# Antibody Fv substitutions against YjcQ

This site on the YjcQ protein from Cyanophyceae mixes acidic and basic side chains with aromatic and aliphatic ones, spread over helices and loops. An antibody Fv has to cover the greasy parts without burying charges that lack a partner. Structures and outcomes alike are computed, so every statement about binding is a prediction from a modeled interface.

Target: MSIPTNERRDDIIYFLLNKVKHSEEPQNIEYFRQDFDGKIVEKDEVLKHLEYVMEKGYLKGEMMDGARASQQGDEAPFAVCKNAEITQEGLNVLRTDFFKV

Starting Fv: VH: EVQLVESGGALVQPGRSLRLSCAASGFTFSSTAMHWVRQAPGKGLEWVSGINISGSLTGYADSVKGRFTISRDNAKNSLYLQVNSLRAEDTALYYCVKFGGLRVNADDPPISFQYWGQGTLVTVSS VL: DIVMTQFPLSLPVTPGEPASISCRSSQSLLLGKGSNYLDWYLQKPGQSPQLLIYLASNRASGVPDRFSGSGSGTDFTLKISRVEAEDVGVYYCMQDYDAFTFGQGTRLEIK

Structure prediction before any mutation:
């Protein structure tokens, strides 16, 4: 399900892709609150954006709701992407003048 | 034609502050990440700061973190750099730089720092 | 931080002869399906820097084909097949693999 343009947050997209941009092989990635550099984000927001970047083909892997199984404290991840691998399309997006900082 | 015009550089004493500005034209400013790169007299280039299209993401060189703040006003096609607590080593020509690419598209070739202004000079001297 | 080291720092050349400038990074700049996140810039006397080469080997618009870039991983080379008087200036490599770091520059001069 795509995110409406007014709900799409470039900072969330950036942090989701940037965490894995240097990976040399597929790996399991957990996304925690601190991965968003102090931005105010909600779990549902992170999950929707993770789904968005996977639907766009920027990130491969299997999305899981990290807090679904154990939302029992501050250490539970917002989301998990198993066998995460950034695609060339994802790397290109990170390098466009839209995201490159 | 892309144009980037910096202003706000001055001669100031250490510990003072300045606000540098960059007026942009010739492209869709609101769709472009923008950067500041500086060059001390007779020295090489140093990236200082960058900002994404919405201003939601910013980056800083370690040498300026906590003292400099990048911002943009997309309605005015303007990029800013607030430079606080200036030190002698901040003396430099400050360039406004447009990162390449004019739209978000995975098929577009990524192009790096393609357009540079002429710079605005900050001199920090006691 | 990724350190970029250029050599030589000063390069006197005779017009019409080739020139070669080397850039070495402290870690690999190779990412994705073979993209090397390395640029080359020229700053002519009294001018702002201008992009020559991006992603190690792609010439920017308007750059003459006597300029070519090569290399991969940690070692990169800019070549000028026949130096012209207008090529005088300082050449910088830059990585954008992680943040942005410039080399210290190579001054090309006509001797």
């Amino acid at each position: 399900m795509s995110i409406p343009t007014n709900e799409r947050r470039d900072d969330i997209i950036y942090f989701l892709l940037n965490k894995v941009k240097h990976s040399e092989e597929p790996q399991n990635i957990e996304y925690f609150r601190q991965d968003f550099d102090g931005k105010i984000v909600e779990k549902d927001e992170v999950l929707k954006h993770l789904e968005y970047v996977m639907e766009k083909g920027y990130l491969k892997g299997e999305m899981m709701d990290g807090a679904r199984a154990s939302q029992q404290g501050d250490e539970a991840p917002f989301a998990v992407c198993k066998n995460a691998e950034i695609t060339q399309e994802g790397l290109n997006v990170l390098r466009t003048d839209f995201f490159k900082v | 034609e892309v144009q980037l015009v910096e202003s706000g550089g001055a001669l100031v004493q250490p510990g003072r502050s300045l606000r540098l500005s960059c007026a942009a034209s010739g492209f869709t400013f609101s769709s472009t990440a923008m950067h500041w790169v500086r060059q001390a007299p007779g020295k090489g280039l140093e990236w200082v700061s960058g900002i994404n299209i919405s201003g939601s993401l910013t980056g800083y060189a370690d040498s300026v973190k906590g003292r400099f703040t990048i911002s943009r006003d997309n309605a005015k096609n303007s990029l800013y750099l607030q430079v606080n607590s200036l030190r002698a080593e901040d003396t430099a020509l400050y360039y406004c730089v447009k990162f390449g690419g004019l739209r978000v598209n995975a098929d577009d070739p990524p192009i790096s720092f393609q357009y540079w202004g002429q710079g605005t000079l900050v001199t920090v001297s006691s | 931080d990724i350190v970029m080291t250029q050599f030589p720092l000063s390069l006197p050349v005779t017009p019409g002869e080739p020139a070669s400038i080397s850039c070495r990074s402290s870690q690999s700049l190779l990412l994705g399906k073979g993209s090397n996140y390395l640029d080359w810039y020229l700053q002519k006397p009294g001018q702002s820097p201008q992009l020559l080469i991006y992603l190690a080997s792609n010439r920017a618009s308007g750059v003459p084909d006597r300029f070519s870039g090569s290399g991969s991983g940690t070692d990169f080379t800019l070549k000028i097949s026949r130096v012209e008087a207008e090529d005088v200036g300082v050449y910088y490599c830059m990585q954008d693999y992680d943040a942005f770091t410039f080399g210290q520059g190579t001054r090309l001069e006509i001797k």

Numbering is sequential along each chain. Antibody residues carry VH or VL, and all others belong to the target. Each mutant is built on the running best and compared with it.

## VH F99L

VH Phe99, in CDR-H3, rests against target Arg95 and Thr96. With leucine there, predicted binding is weaker, and the starting design stays. The mutant cannot be placed reliably on the target; perhaps a branched side chain is a poor substitute for the flat ring.

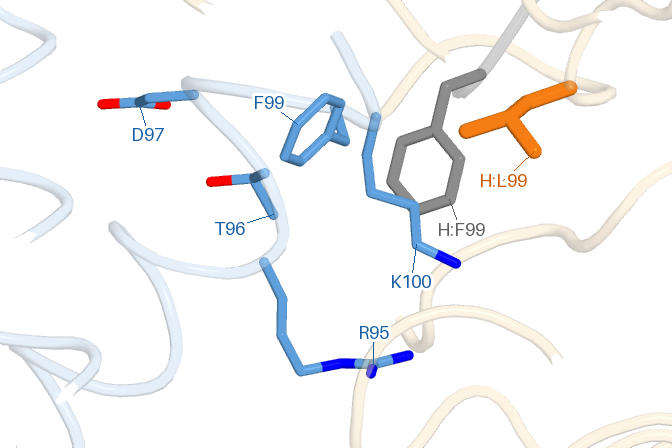
VH F99L near target Arg95 and Thr96, with the old side chain gray, the new one orange and target residues blue. Throughout, dashed lines are the polar contacts of just the one model drawn; the description keeps to bonds found in a majority of the models.

## VH I53K

VH Ile53, in CDR-H2, only grazes Asp10 and Asp97. The mutant is predicted to bind better and becomes the running best. Lysine also only grazes them, while VH Leu57 gains target Phe99 and VH Phe99 loses Thr96. A positive charge plausibly suits this acidic corner, though no salt bridge appears here.

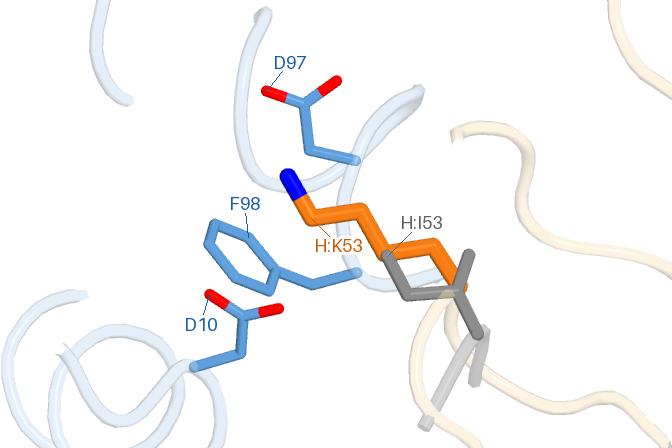
VH I53K with target Asp10, Asp97 and Phe98.

## VH S31D, N52S and G59V

VH Ser31 has no stable contact, VH Asn52 leans on Phe98, and VH Gly59 skims target Phe99 and Val101. The combination is predicted to be strongly deleterious and is dropped. With no dependable model of the complex, the loss cannot be assigned to any one substitution.

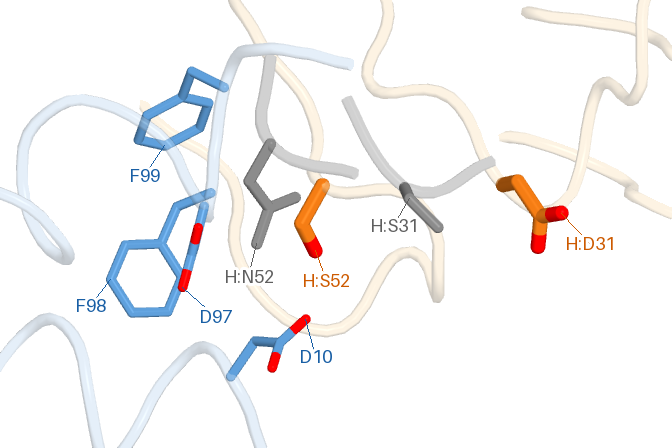
VH N52S and S31D near target Asp10, Asp97, Phe98 and Phe99.

## VH F99L and D107N, VL D98T

VH Phe99 contacts Arg95, VH Asp107 brushes Asn92, and VL Asp98 pairs with Lys21 while touching His22. This mutant underperforms badly in silico. Its placement is uncertain, but it repeats a substitution already unfavorable alone and removes the charge needed for the Lys21 salt bridge.

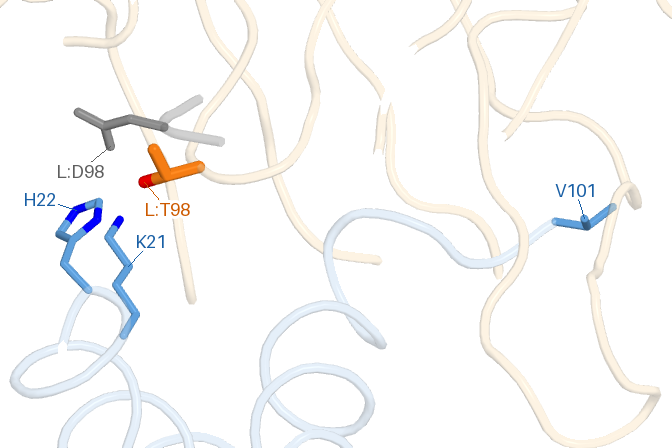
VL D98T with target Lys21, His22 and Val101.

## VH G59V and P109E, VL F100Y

All three positions sit at the fringe: VH Gly59 near target Phe99 and Val101, VH Pro109 near Asn92, and VL Phe100 near Lys100. Predicted binding is stronger, and all three substitutions are carried forward.

The Fv shifts. VH Val59 meets target Phe99, VL Tyr100 lies against Lys100, and VH Glu109 only skims Thr96. VH Ala33 and VH His35 hydrogen-bond to the backbone of Val101 and Phe99, respectively, while CDR-H3 gives up contacts with Arg95. Closer engagement of the target's tail may explain the gain, though no substitution is isolated.

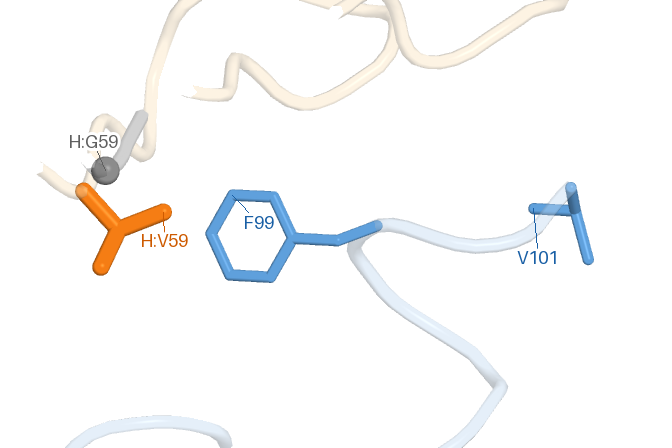
VH G59V with target Phe99 and Val101.

## VH L57N and P110Q, VL D96E

VH Leu57 nestles among target Asp11, Tyr14, Phe15, Phe98 and Phe99. VH Pro110 touches Lys100, which also forms a salt bridge and a backbone hydrogen bond with VL Asp96. The mutant is predicted to bind far worse and is discarded. No trustworthy structure emerges, but a polar amide in the aromatic cluster is a plausible cause.

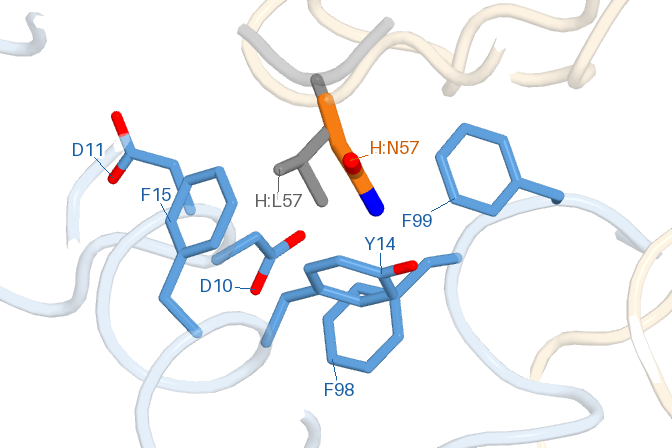
VH L57N laid onto the earlier design's pose, near target Tyr14, Phe15, Phe98 and Phe99.

## VH L57N, E109N and P110W

VH Leu57 again starts in the aromatic cluster, with VH Glu109 just reaching Thr96 and VH Pro110 against Lys100. Predicted binding is much weaker, and the binding mode is unresolved. Sharing VH L57N with the previous mutant casts suspicion on that substitution, although both also replace VH Pro110.

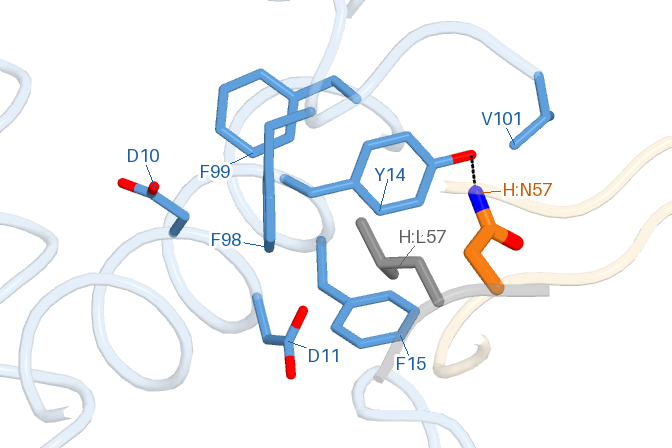
VH L57N with target Asp11, Tyr14, Phe15, Phe98 and Phe99.

## VH N52S

VH Asn52 lies against Phe98. On its own, the change to serine is predicted to be deleterious and is not kept. Serine only brushes target Phe98 and Phe99, and VL Tyr97 loses its packing with Arg95. In this orientation, the shorter side chain probably leaves a gap.

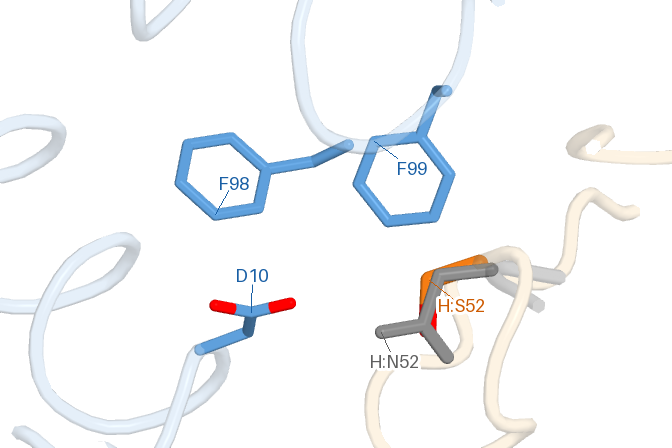
VH N52S with target Asp10, Phe98 and Phe99.

## VH I51V, N52Y and K53R

In CDR-H2, VH Ile51 grazes target Phe99, VH Asn52 contacts Phe98, and VH Lys53 is at the edge of Asp10. The mutant underperforms in silico.

VH Tyr52 hydrogen-bonds to the Asp10 backbone and reaches target Phe98, Phe99 and Val101, while VH Arg53 forms a salt bridge with Asp10. However, the Fv moves, and VH Ala33 and VH His35 lose their hydrogen bonds to the tail. Attractive local contacts may be costing a better overall fit.

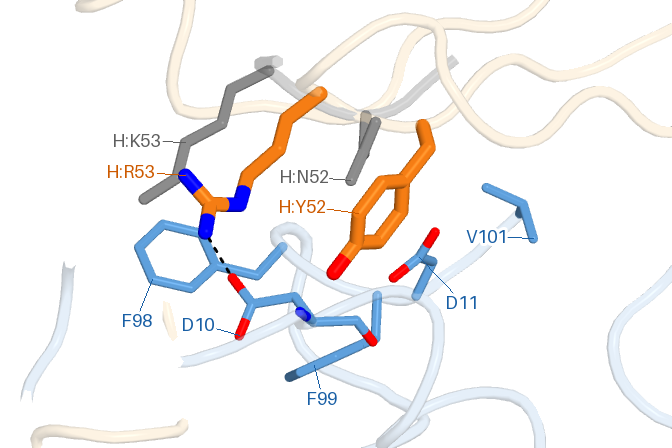
VH N52Y and K53R with target Asp10, Phe98, Phe99 and Val101.

## VH A33D and L57R, VL L31F

VH Ala33 touches target Phe99 and shares a backbone hydrogen bond with Val101. VH Leu57 occupies the aromatic cluster, and VL Leu31 contacts Leu91 and Arg95. Together the substitutions are predicted to be highly deleterious. The model finds no convincing arrangement, possibly because two charges land where nonpolar side chains meet aromatic rings.

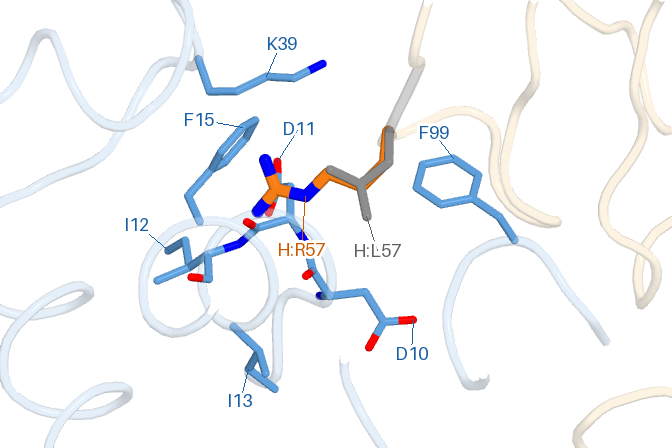
VH L57R laid onto the earlier design's pose, near target Asp10, Asp11, Phe15 and Phe99.

## VH I51L and F99Y, VL Y97W

VH Ile51 skims target Phe99, VH Phe99 touches Lys100, and VL Tyr97 lies along Arg95 with a backbone hydrogen bond. Predicted binding is far weaker, so the running best stands.

In a shifted complex, VL Trp97 hydrogen-bonds with Lys21 and His22, VH Tyr99 keeps Lys100, and VH Leu51 grazes Val101. VH Ala33 and VH His35 again lose their hydrogen bonds to the tail, which the new contacts apparently do not make up for.

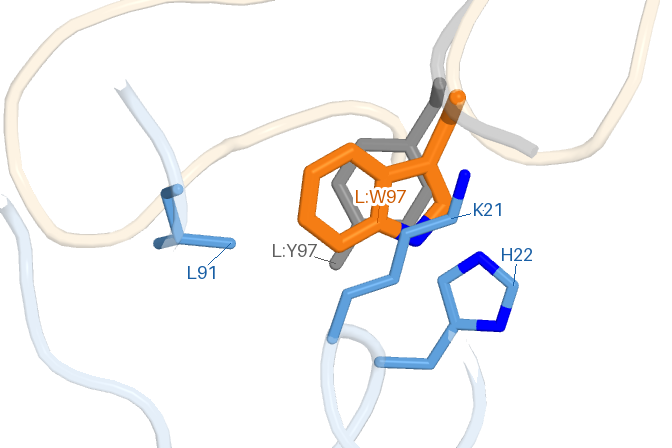
VL Y97W with target Lys21, His22 and Leu91, the old binder laid onto the new pose.

## VH P110S

VH Pro110 rests against Lys100. Serine is predicted to be neutral, and proline is retained. The contact fades to a light touch, suggesting that it contributes little in this orientation.

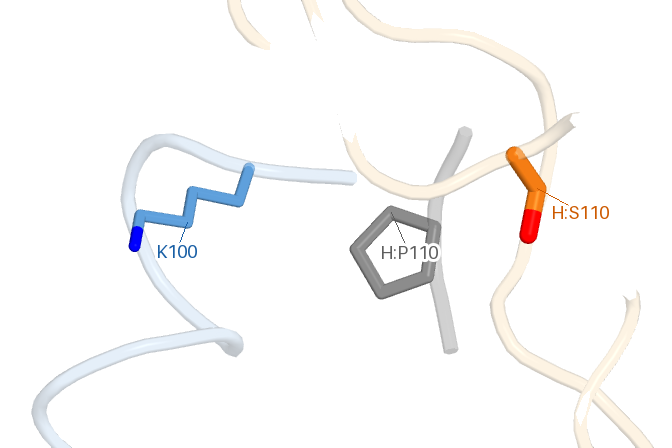
VH P110S with target Lys100.

## VH A33P

VH Ala33, in CDR-H1, contacts target Phe99 and bonds backbone to backbone with Val101. The proline mutant is predicted to bind worse. The ring touches the whole stretch from Phe98 to Val101, and VL Tyr37 gains Arg95, but the backbone bond disappears, as does the contact of VH Ser56 with Asp11. Proline has no amide hydrogen to donate, a likely handicap here.

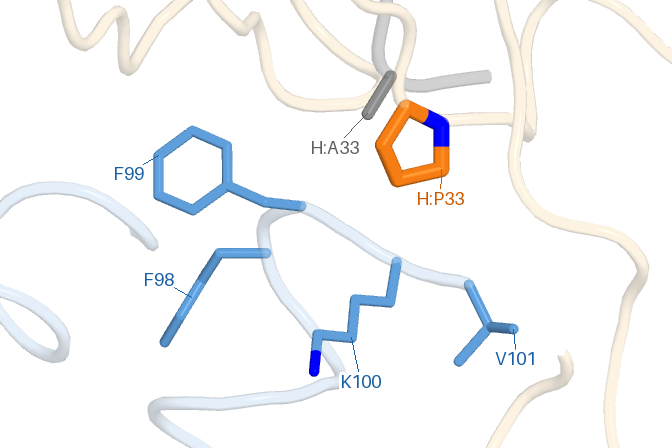
VH A33P with target Phe98, Phe99, Lys100 and Val101.

## VH N52S and G101L, VL L31S

VH Asn52 contacts Phe98, VH Gly101 has no lasting partner, and VL Leu31 sits against Leu91 and Arg95. This mutant outperforms the running best in silico and replaces it.

The Fv repositions, with VH Leu101 on Thr96, VH Ser52 on Phe98, and VL Ser31 free of steady contact. VH Ala33 trades its backbone bond with Val101 for one with Thr96, whose backbone also bonds to VH Thr32. VH His35 loses its bond to the tail, so that anchor seems replaceable. Since VH N52S is unfavorable alone, the gain probably depends on one or both accompanying substitutions.

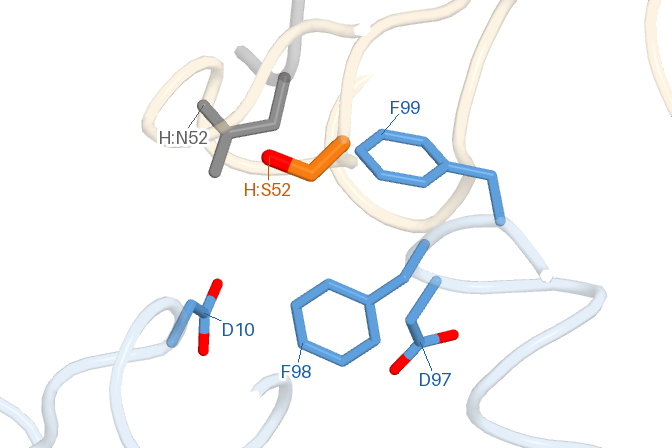
VH N52S with target Asp10, Asp97, Phe98 and Phe99.

## VH L101F and D107Q, VL Y100P

VH Leu101 covers Thr96, and VH Asp107 sits close to the like-charged Glu89. VL Tyr100 touches target Phe99 and hydrogen-bonds to the Lys100 backbone. Predicted binding is much weaker, and none of the changes is kept.

VH Phe101 still meets Thr96 and VH Gln107 removes the charge repulsion, but VL Pro100 makes no stable contact and VH Leu57 loses Phe98. Despite new contacts with Asn92, His22 and Val101, losing the tyrosine's ring and hydrogen bond may dominate.

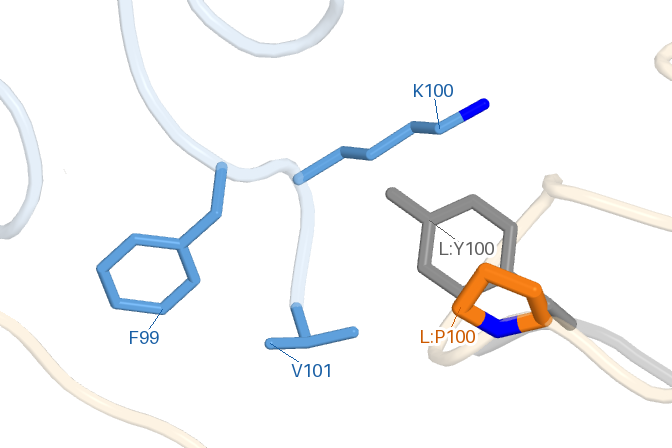
VL Y100P with target Phe99, Lys100 and Val101.

## VH S31Y and F99Y, VL G32S

VH Ser31 grazes Asp97, VH Phe99 rests on Arg95, and VL Gly32 skims Ser23 and Glu24. The mutant is predicted to bind far worse and has no reliable placement. Each substitution adds bulk, so crowding is possible, but the culprit is unknown.

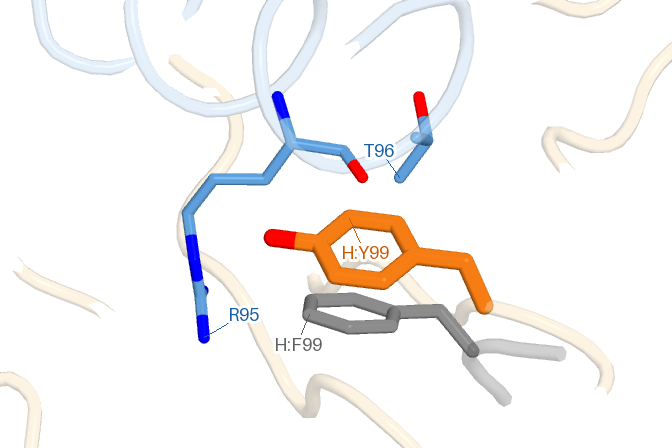
VH F99Y laid onto the earlier design's pose, with target Arg95 and Thr96.

## VL G32F

VL Gly32, in CDR-L1, passes lightly by Ser23 and Glu24. Phenylalanine alone is predicted to be severely deleterious, and the model no longer settles on a complex. The position may lack room for a side chain or need a backbone shape that favors glycine; either would also fit the mutant carrying VL G32S.

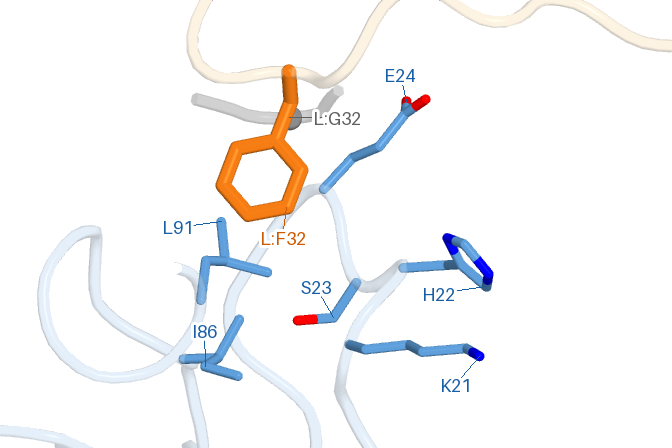
VL G32F near target His22, Ser23, Glu24 and Leu91.

## VL K33A

VL Lys33 forms a salt bridge with Glu85, hydrogen-bonds to the Ile86 backbone, and runs along Thr87 and Leu91. The alanine mutant underperforms in silico. It merely brushes Gln88 and Leu91, suggesting that lysine's reach and charge matter here.

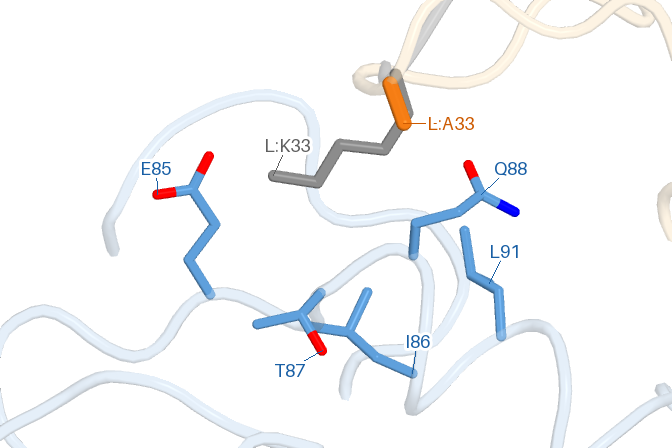
VL K33A with target Glu85, Ile86, Thr87, Gln88 and Leu91.

## The resulting design

The best design overall carries VH N52S, I53K, G59V, G101L and P109E with VL L31S and F100Y. It is predicted to bind far better than the starting Fv, with a confidently modeled interface.

Final Fv: VH: EVQLVESGGALVQPGRSLRLSCAASGFTFSSTAMHWVRQAPGKGLEWVSGISKSGSLTVYADSVKGRFTISRDNAKNSLYLQVNSLRAEDTALYYCVKFGLLRVNADDEPISFQYWGQGTLVTVSS VL: DIVMTQFPLSLPVTPGEPASISCRSSQSLLSGKGSNYLDWYLQKPGQSPQLLIYLASNRASGVPDRFSGSGSGTDFTLKISRVEAEDVGVYYCMQDYDAYTFGQGTRLEIK

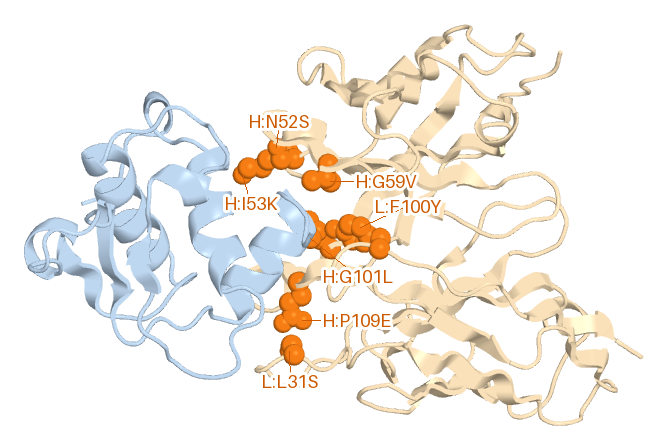
The final complex, with the target pale blue, the binder pale orange and side chains that differ from the start as orange spheres.

## What the predictions favor

The predictions favor nonpolar cover for the target's aromatic patch of Tyr14, Phe15, Phe98 and Phe99, supplied by VH Leu57 and VH Val59. Around Arg95 and Thr96, they favor phenylalanine at VH 99. VH Leu101 and VL Tyr100 extend the packing, though each arrives with other substitutions.

Complementary charges ring this core. In the final model, VH Lys53 pairs with Asp97 and VL Lys33 with Glu85, both positions supported by single substitutions. VL Asp96 pairs with Arg95 and VL Asp98 with Lys21. Exposed target backbone also finds partners, with VH Thr32 and VH Ala33 at Thr96, and VL Asp96, VL Ala99 and VL Tyr100 at Lys100.

The predictions argue against proline at VH 33, leucine at VH 99, bulk at VL 32 and trimming VL Lys33. On evidence from combined substitutions only, they also disfavor polar or charged side chains at VH 57. Added contacts that displace backbone hydrogen bonds without replacing them tend to accompany weaker predicted binding.